The surface that this nanobody covers on its target, a PqqD family protein from Nitrososphaerota, is largely helical, with a short strand and adjoining loops alongside. It mixes hydrophobic side chains with charged and polar ones. Every structure and every effect on binding described here is computed, and none has been measured.

Target sequence: MEEVRLKRRGALFKDEEGGLLLVNDDNQAFKVDEVVAYIWSICDGKTVNEVVMEFAKISNVEADEVRQPLMSLLEKLRSVSLIE

Starting nanobody: QVQLQESGGGLVQAGGSLRLSCAASERISSFLSIGWYRQAPGKEREFVATIASDGSTGYADSVKGRFTISRDNAKNTVYLQMNSLKPEDTAVYYCAAWLLRGLILRLYWGQGTQVTVSS

The predicted pose of the binder on its target:
């Protein structure tokens, strides 16, 4: 079990058409879908495994089928300074 | 549009083997993972196997040791080798893939292929 807990950075906004944007602390804006916005919104204070388990439960899927996709998403979010 | 097409299903006697194929309209190296699911009549769809972009694999307990997932990037295809088939393996088998583009994460499904294992 990973002991490192994720820290959420930035903020979530809606554009005029109702689309979702995440804006990092450097004022860079990224279009996201509802799934990505959800993962970002719940990840604060949680380990990677806790995020995977929570998403799997809510989505009614097995953790093993989503573990790699979610780990890749979290790494992408880190690479654009939306989590640490 | 992402399209996934399964093939290789059919009728086989218990103890036999089949190899399923999943062909993708995009390079399979672009997906975060590609996997196989199955659904028997009257049951919920269940996970069978997955292969991630780094080559790591995962299997449901019910198929471990009997099924092997693999991929061939040159043929743009993911395979499910099914050995020692049992009547309980009878189901429609679906290919599914996770794709991340920018910060948009989506799951795509194929149409399914029937596998029937007779005793």
């Amino acid at each position: 079990m990973e002991e490192v807990r994720l820290k959420r950075r930035g903020a979530l906004f809606k554009d005029e058409e109702g689309g979702l944007l995440l804006v990092n602390d450097d004022n860079q804006a990224f279009k996201v879908d509802e799934v990505v916005a959800y993962i970002w919104s719940i990840c604060d204070g949680k380990t990677v495994n806790e995020v995977v388990m929570e998403f799997a439960k809510i989505s009614n899927v097995e953790a093993d089928e989503v573990r790699q996709p979610l780990m890749s998403l979290l790494e992408k979010l880190r690479s654009v300074s939306l989590i640490e | 549009q992402v399209q996934l097409q399964e093939s290789g299903g059919g009728l086989v006697q218990a103890g036999g083997s089949l190899r399923l194929s999943c062909a993708a309209s995009e390079r399979i190296s672009s997906f975060l993972s590609i996997g196989w699911y199955r659904q028997a009549p009257g049951k919920e769809r269940e996970f069978v196997a997955t292969i991630a972009s780094d080559g790591s694999t995962g299997y449901a307990d019910s198929v471990k040791g009997r099924f092997t997932i693999s991929r061939d990037n040159a043929k743009n295809t993911v395979y499910l080798q099914m050995n020692s088939l049992k009547p309980e393996d009878t189901a429609v088998y679906y290919c599914a893939a996770w794709l991340l583009r920018g910060l948009i994460l989506r799951l795509y499904w194929g149409q399914g292929t029937q596998v029937t294992v007779s005793s």

Residues are numbered sequentially along each chain, not by an antibody convention. Each round makes one or more replacements in the parent sequence, the best binder so far, and is judged against it.

Round 1 makes the replacement W98S in the binder's CDR3, where the tryptophan rests against P69 in a target helix. Introducing W98S greatly decreases predicted affinity, and the parent sequence stands. The variant cannot be placed on the target with confidence, plausibly because serine offers so little of the broad surface of an indole ring.

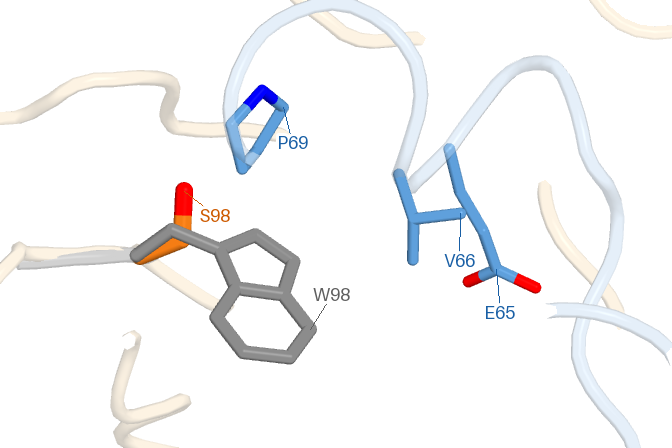
W98S laid onto the earlier design's pose, with the old side chain gray, the new one orange, and target residues E65, V66 and P69 blue. Here and below, any dashes link polar atoms that lie close in one sampled model; some don't hold up in repeat predictions, and the text doesn't count them.

Round 2 tries I104G, at a CDR3 isoleucine that touches target loop residues V32 and D33. Compared with the parent sequence, I104G produces looser modelled binding and is dropped. No reliable binding geometry emerges. Glycine both removes the side chain and frees the backbone, and either effect could unsettle CDR3.

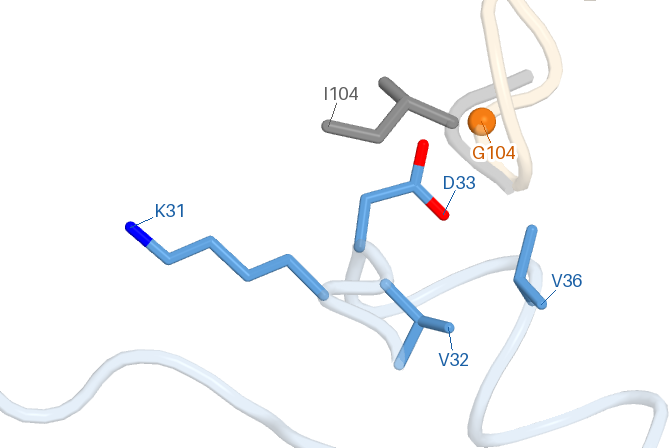
I104G beside target residues K31, V32, D33 and V36.

Round 3 combines L32T/I104S. The binder's L32, in CDR1, lies against target P69 and S72, while I104 meets V32 and D33. Under L32T/I104S, predicted binding is far better, and both replacements enter the parent sequence. T32 keeps the contact with P69, and S104 forms a hydrogen bond to D33. The binder's S33 now touches P69 and hydrogen-bonds to the backbone of target E65, while framework residue F47 shifts from E65 to E62. The smaller, hydroxyl-bearing side chains may let the binder settle more closely, though neither replacement can be credited alone.

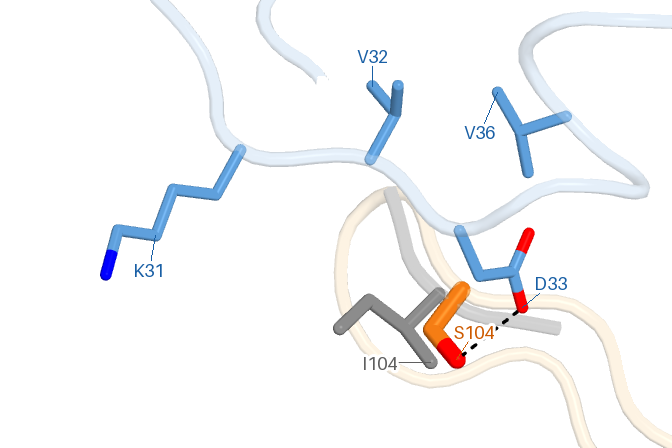
I104S with target residues K31, V32, D33 and V36.

Round 4 tests L105H. This CDR3 leucine contacts target V35 and P69, and its backbone hydrogen-bonds to D33. The replacement sharply weakens computed affinity and is not kept. The resulting complex is too uncertain to read, but a polar imidazole probably suits the nonpolar valine and proline less well than leucine does.

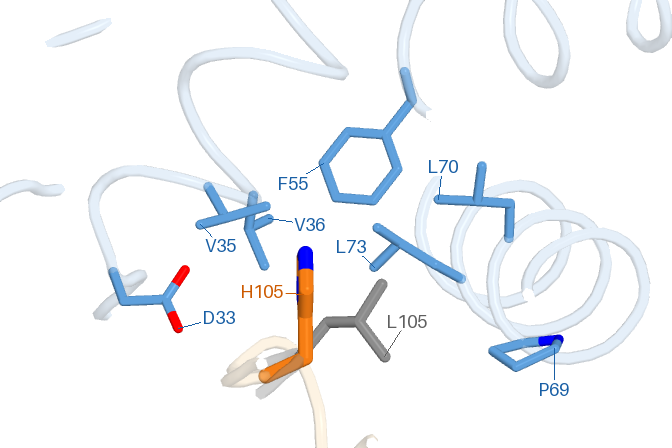
L105H among target residues including D33, V35, P69 and L73.

Round 5 introduces A96K at the base of CDR3, where alanine makes no lasting contact with the target. Given A96K, the binder is expected to bind better, and the lysine is carried forward. K96 lies against target E65 and forms a salt bridge with it. Elsewhere, binder D54 gains a contact with Q68, and binder R106 a salt bridge with D33. The likely advantage is a side chain long enough to bring a complementary group to the E65 carboxylate.

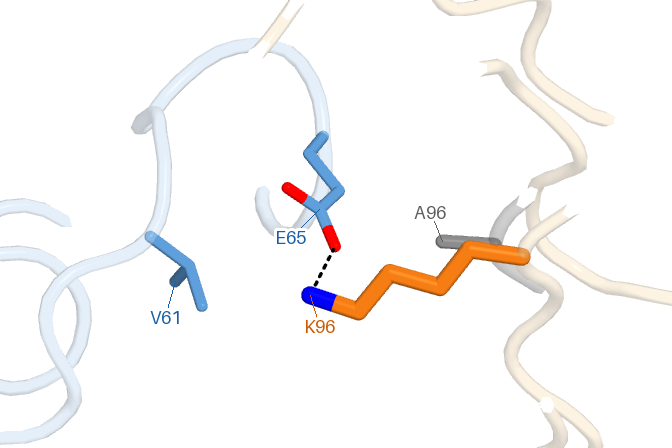
A96K near target residues V61 and E65.

Round 6 makes D54S in CDR2, where the aspartate leans on target Q68. Carrying D54S, the binder is predicted to be about as strong as the parent sequence, which is retained. Serine only grazes Q68, and the bridge from R106 to target D33 disappears, suggesting that neither interaction contributes much.

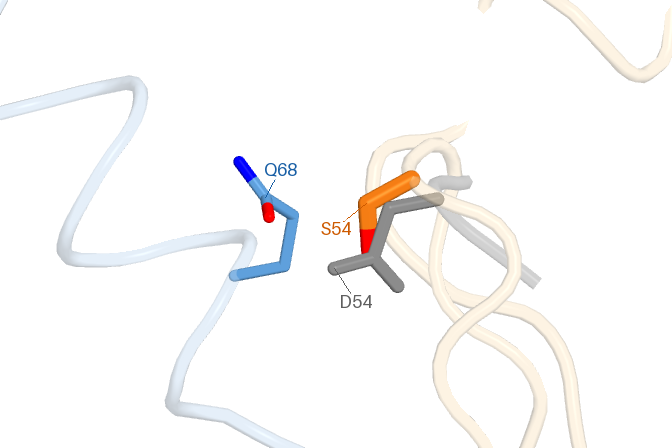
D54S beside target residue Q68.

Round 7 pairs F31L/K96A. The binder's F31, in CDR1, has no stable target contact, whereas K96 holds the salt bridge to E65. Introducing the pair greatly decreases predicted affinity, so both are discarded. Neither L31 nor A96 engages the target, and binder T50 and R106 lose their respective contacts with D64 and D33. Removing the lysine probably explains part of the loss, given round 5, but F31L may add to it.

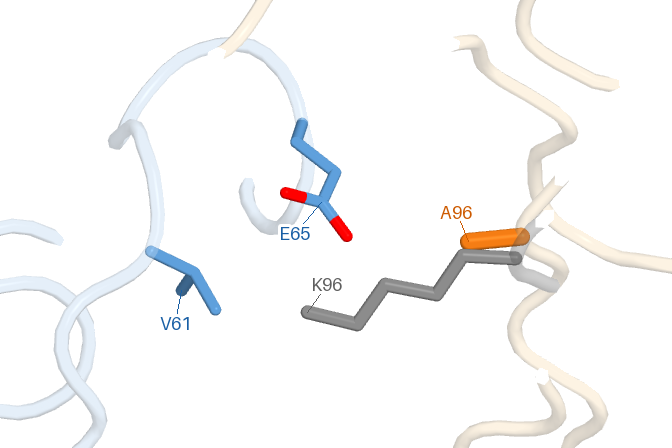
K96A with target residues V61 and E65.

Round 8 tries S104V, at the binder serine that hydrogen-bonds to target D33. Compared with the parent sequence, S104V produces roughly equivalent modelled binding, and serine stays. Valine rests against D33 without the hydrogen bond, and the R106 bridge is absent. The hydroxyl therefore seems dispensable. Taken with the glycine result, this suggests that having a side chain here matters more than its polarity.

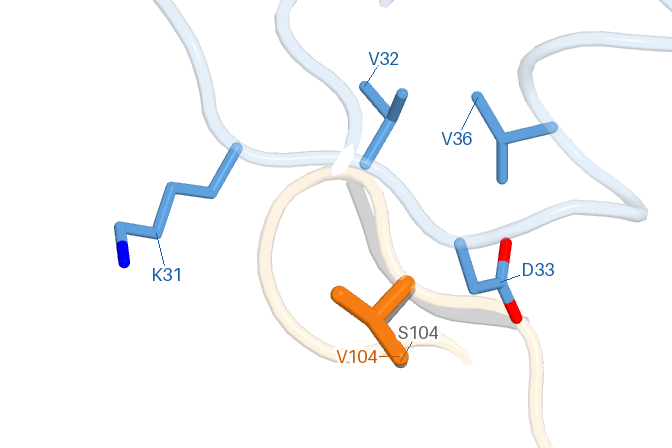
S104V alongside target residues K31, V32, D33 and V36.

Round 9 combines D54Q/L100Y. Binder D54 touches Q68, and L100, in CDR3, lies along S72, L73 and K76 of the same target helix. Under D54Q/L100Y, predicted binding is far worse, and neither is adopted. The variant finds no dependable position on the target. Tyrosine may be too bulky for the leucine's place, a reasonable suspicion since position 54 tolerates serine, but the two effects are not separated.

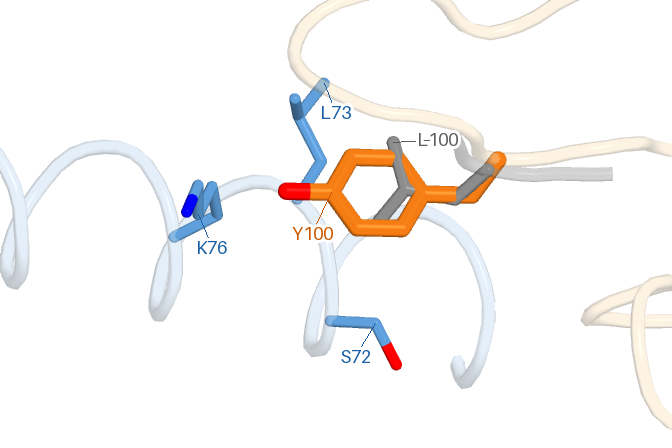
L100Y against target residues S72, L73 and K76.

Round 10 makes W98K/L100E. In the parent sequence, W98 now contacts target F55, E65, V66 and P69 and hydrogen-bonds to E65, while L100 meets S72, L73 and K76. The pair severely weakens computed affinity and is set aside. The binder adopts a different pose, in which K98 merely brushes target E16 and E100 has no consistent partner. Although the new charges might seem to complement E65 and K76, they apparently cannot make up for the lost hydrophobic contact.

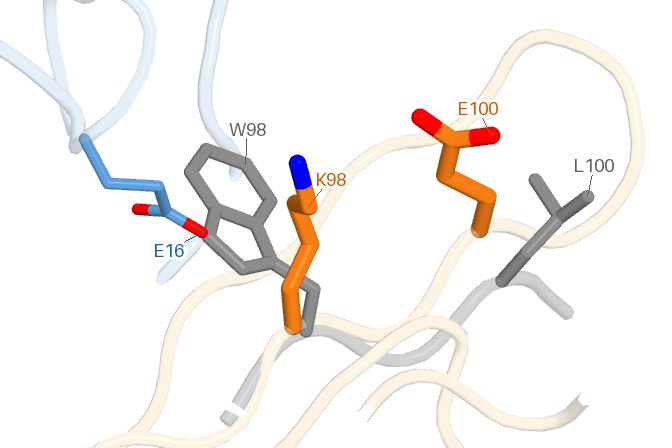
W98K/L100E with the old binder laid onto the new pose, showing target residue E16.

Round 11 tests D54L, again at the CDR2 aspartate next to target Q68. Given D54L, the binder is expected to bind much as before, and the parent sequence is unchanged. Leucine contacts Q68 and adds a backbone hydrogen bond to it, while the R106 bridge is lost. With aspartate, serine and leucine faring alike, this position appears to have little chemical preference.

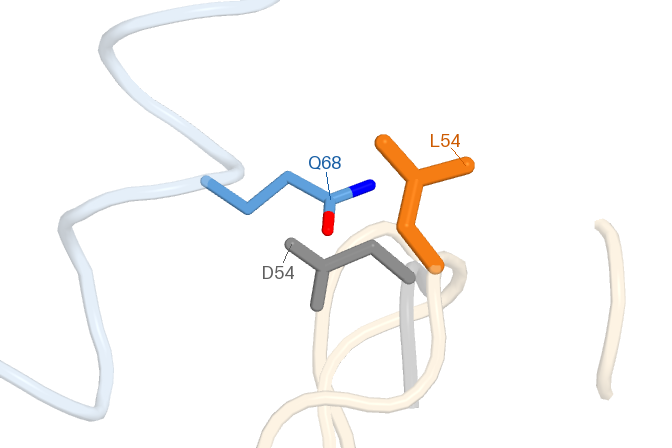
D54L next to target residue Q68.

Round 12 introduces W98H, at the binder tryptophan that spans target F55, E65, V66 and P69. Carrying W98H, the binder is predicted to be weaker than the parent sequence, so tryptophan remains. Histidine keeps only the P69 contact, and binder L105 and R106 lose hold of V35 and D33, respectively. As with serine, the likely shortfall is nonpolar surface: the smaller ring cannot cover the same patch.

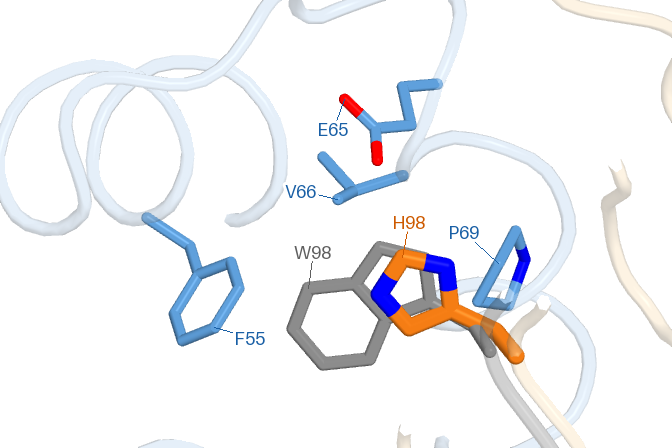
W98H among target residues F55, E65, V66 and P69.

Round 13 tries G102Y, at a CDR3 glycine that scarcely reaches target K76. Introducing G102Y leaves predicted affinity essentially unchanged, and it is not taken up. Tyrosine lies against target F30 and K76, and the R106 bridge drops out. The added contact brings no evident benefit, perhaps because it is offset by the cost of replacing glycine in a loop.

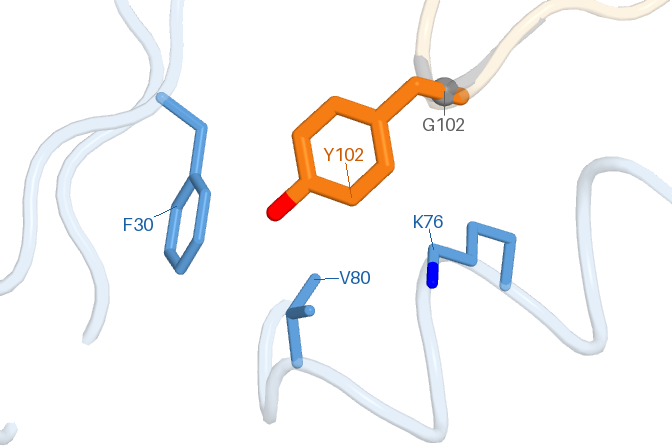
G102Y with target residues F30, K76 and V80.

Round 14 makes K96H, at the binder lysine paired with target E65. Compared with the parent sequence, K96H produces about equivalent modelled binding, and lysine is retained. Histidine touches E65 and hydrogen-bonds to it. Binder Y37 gains a hydrogen bond to the backbone of E62, while W98 no longer presses on E65. A polar partner for this glutamate seems sufficient, with or without a salt bridge.

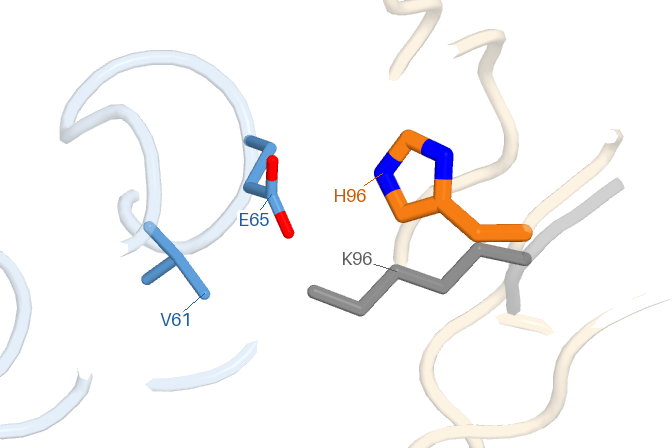
K96H near target residues V61 and E65.

Round 15 tests L107H, at a CDR3 leucine with no persistent target contact. Under L107H, predicted binding is better, and the replacement joins the parent sequence. Histidine also stays off the target, and the R106 bridge to D33 is lost, so the contacts do not explain the gain.

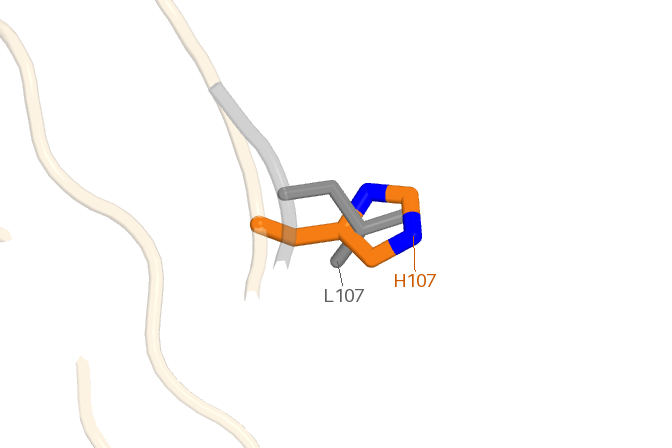
L107H, with no target residue close enough to be drawn.

Round 16 introduces L100W, where the binder's leucine now rests on target S72 and L73. The replacement greatly weakens computed affinity and is rejected. No trustworthy arrangement of the complex results. This time position 100 changes alone, which supports the inference that a large aromatic ring fits poorly against this part of the helix.

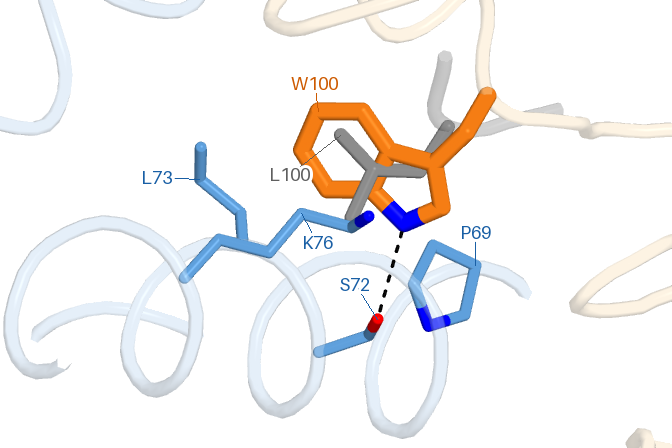
L100W beside target residues P69, S72, L73 and K76.

The best design overall carries L32T/A96K/I104S/L107H. It is predicted to bind far better than the starting nanobody, and its interface is modelled with confidence.

Final sequence: QVQLQESGGGLVQAGGSLRLSCAASERISSFTSIGWYRQAPGKEREFVATIASDGSTGYADSVKGRFTISRDNAKNTVYLQMNSLKPEDTAVYYCKAWLLRGLSLRHYWGQGTQVTVSS

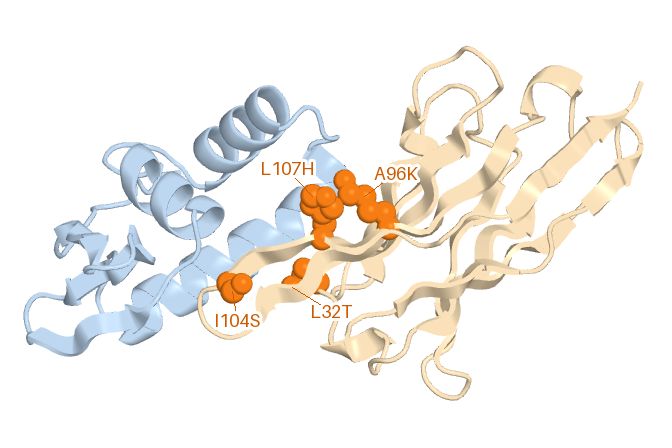
The whole final complex, with the target pale blue, the binder pale orange, and the side chains that differ from the start as orange spheres.

The predictions favor a binder whose CDR3 presents well-fitted hydrophobic side chains: tryptophan at 98 over target F55, V66 and P69, leucine at 100 against S72 and L73, and leucine at 105 against V35 and P69. Binder L103 covers target F30, V32, K76 and L77, though no replacement tests its importance. Beside these, the predictions favor lysine or histidine at 96 as a partner for target E65, and threonine at 32 together with serine at 104, where valine serves about equally. Histidine at 107 is also preferred, for reasons that remain unclear.

Varying binder position 54, enlarging 102 or preserving the R106 salt bridge appears to offer little. The changes to avoid, by these predictions, are a smaller or charged residue at 98, a bulky aromatic or probably an acidic one at 100, glycine at 104, histidine at 105, and a return to alanine at 96.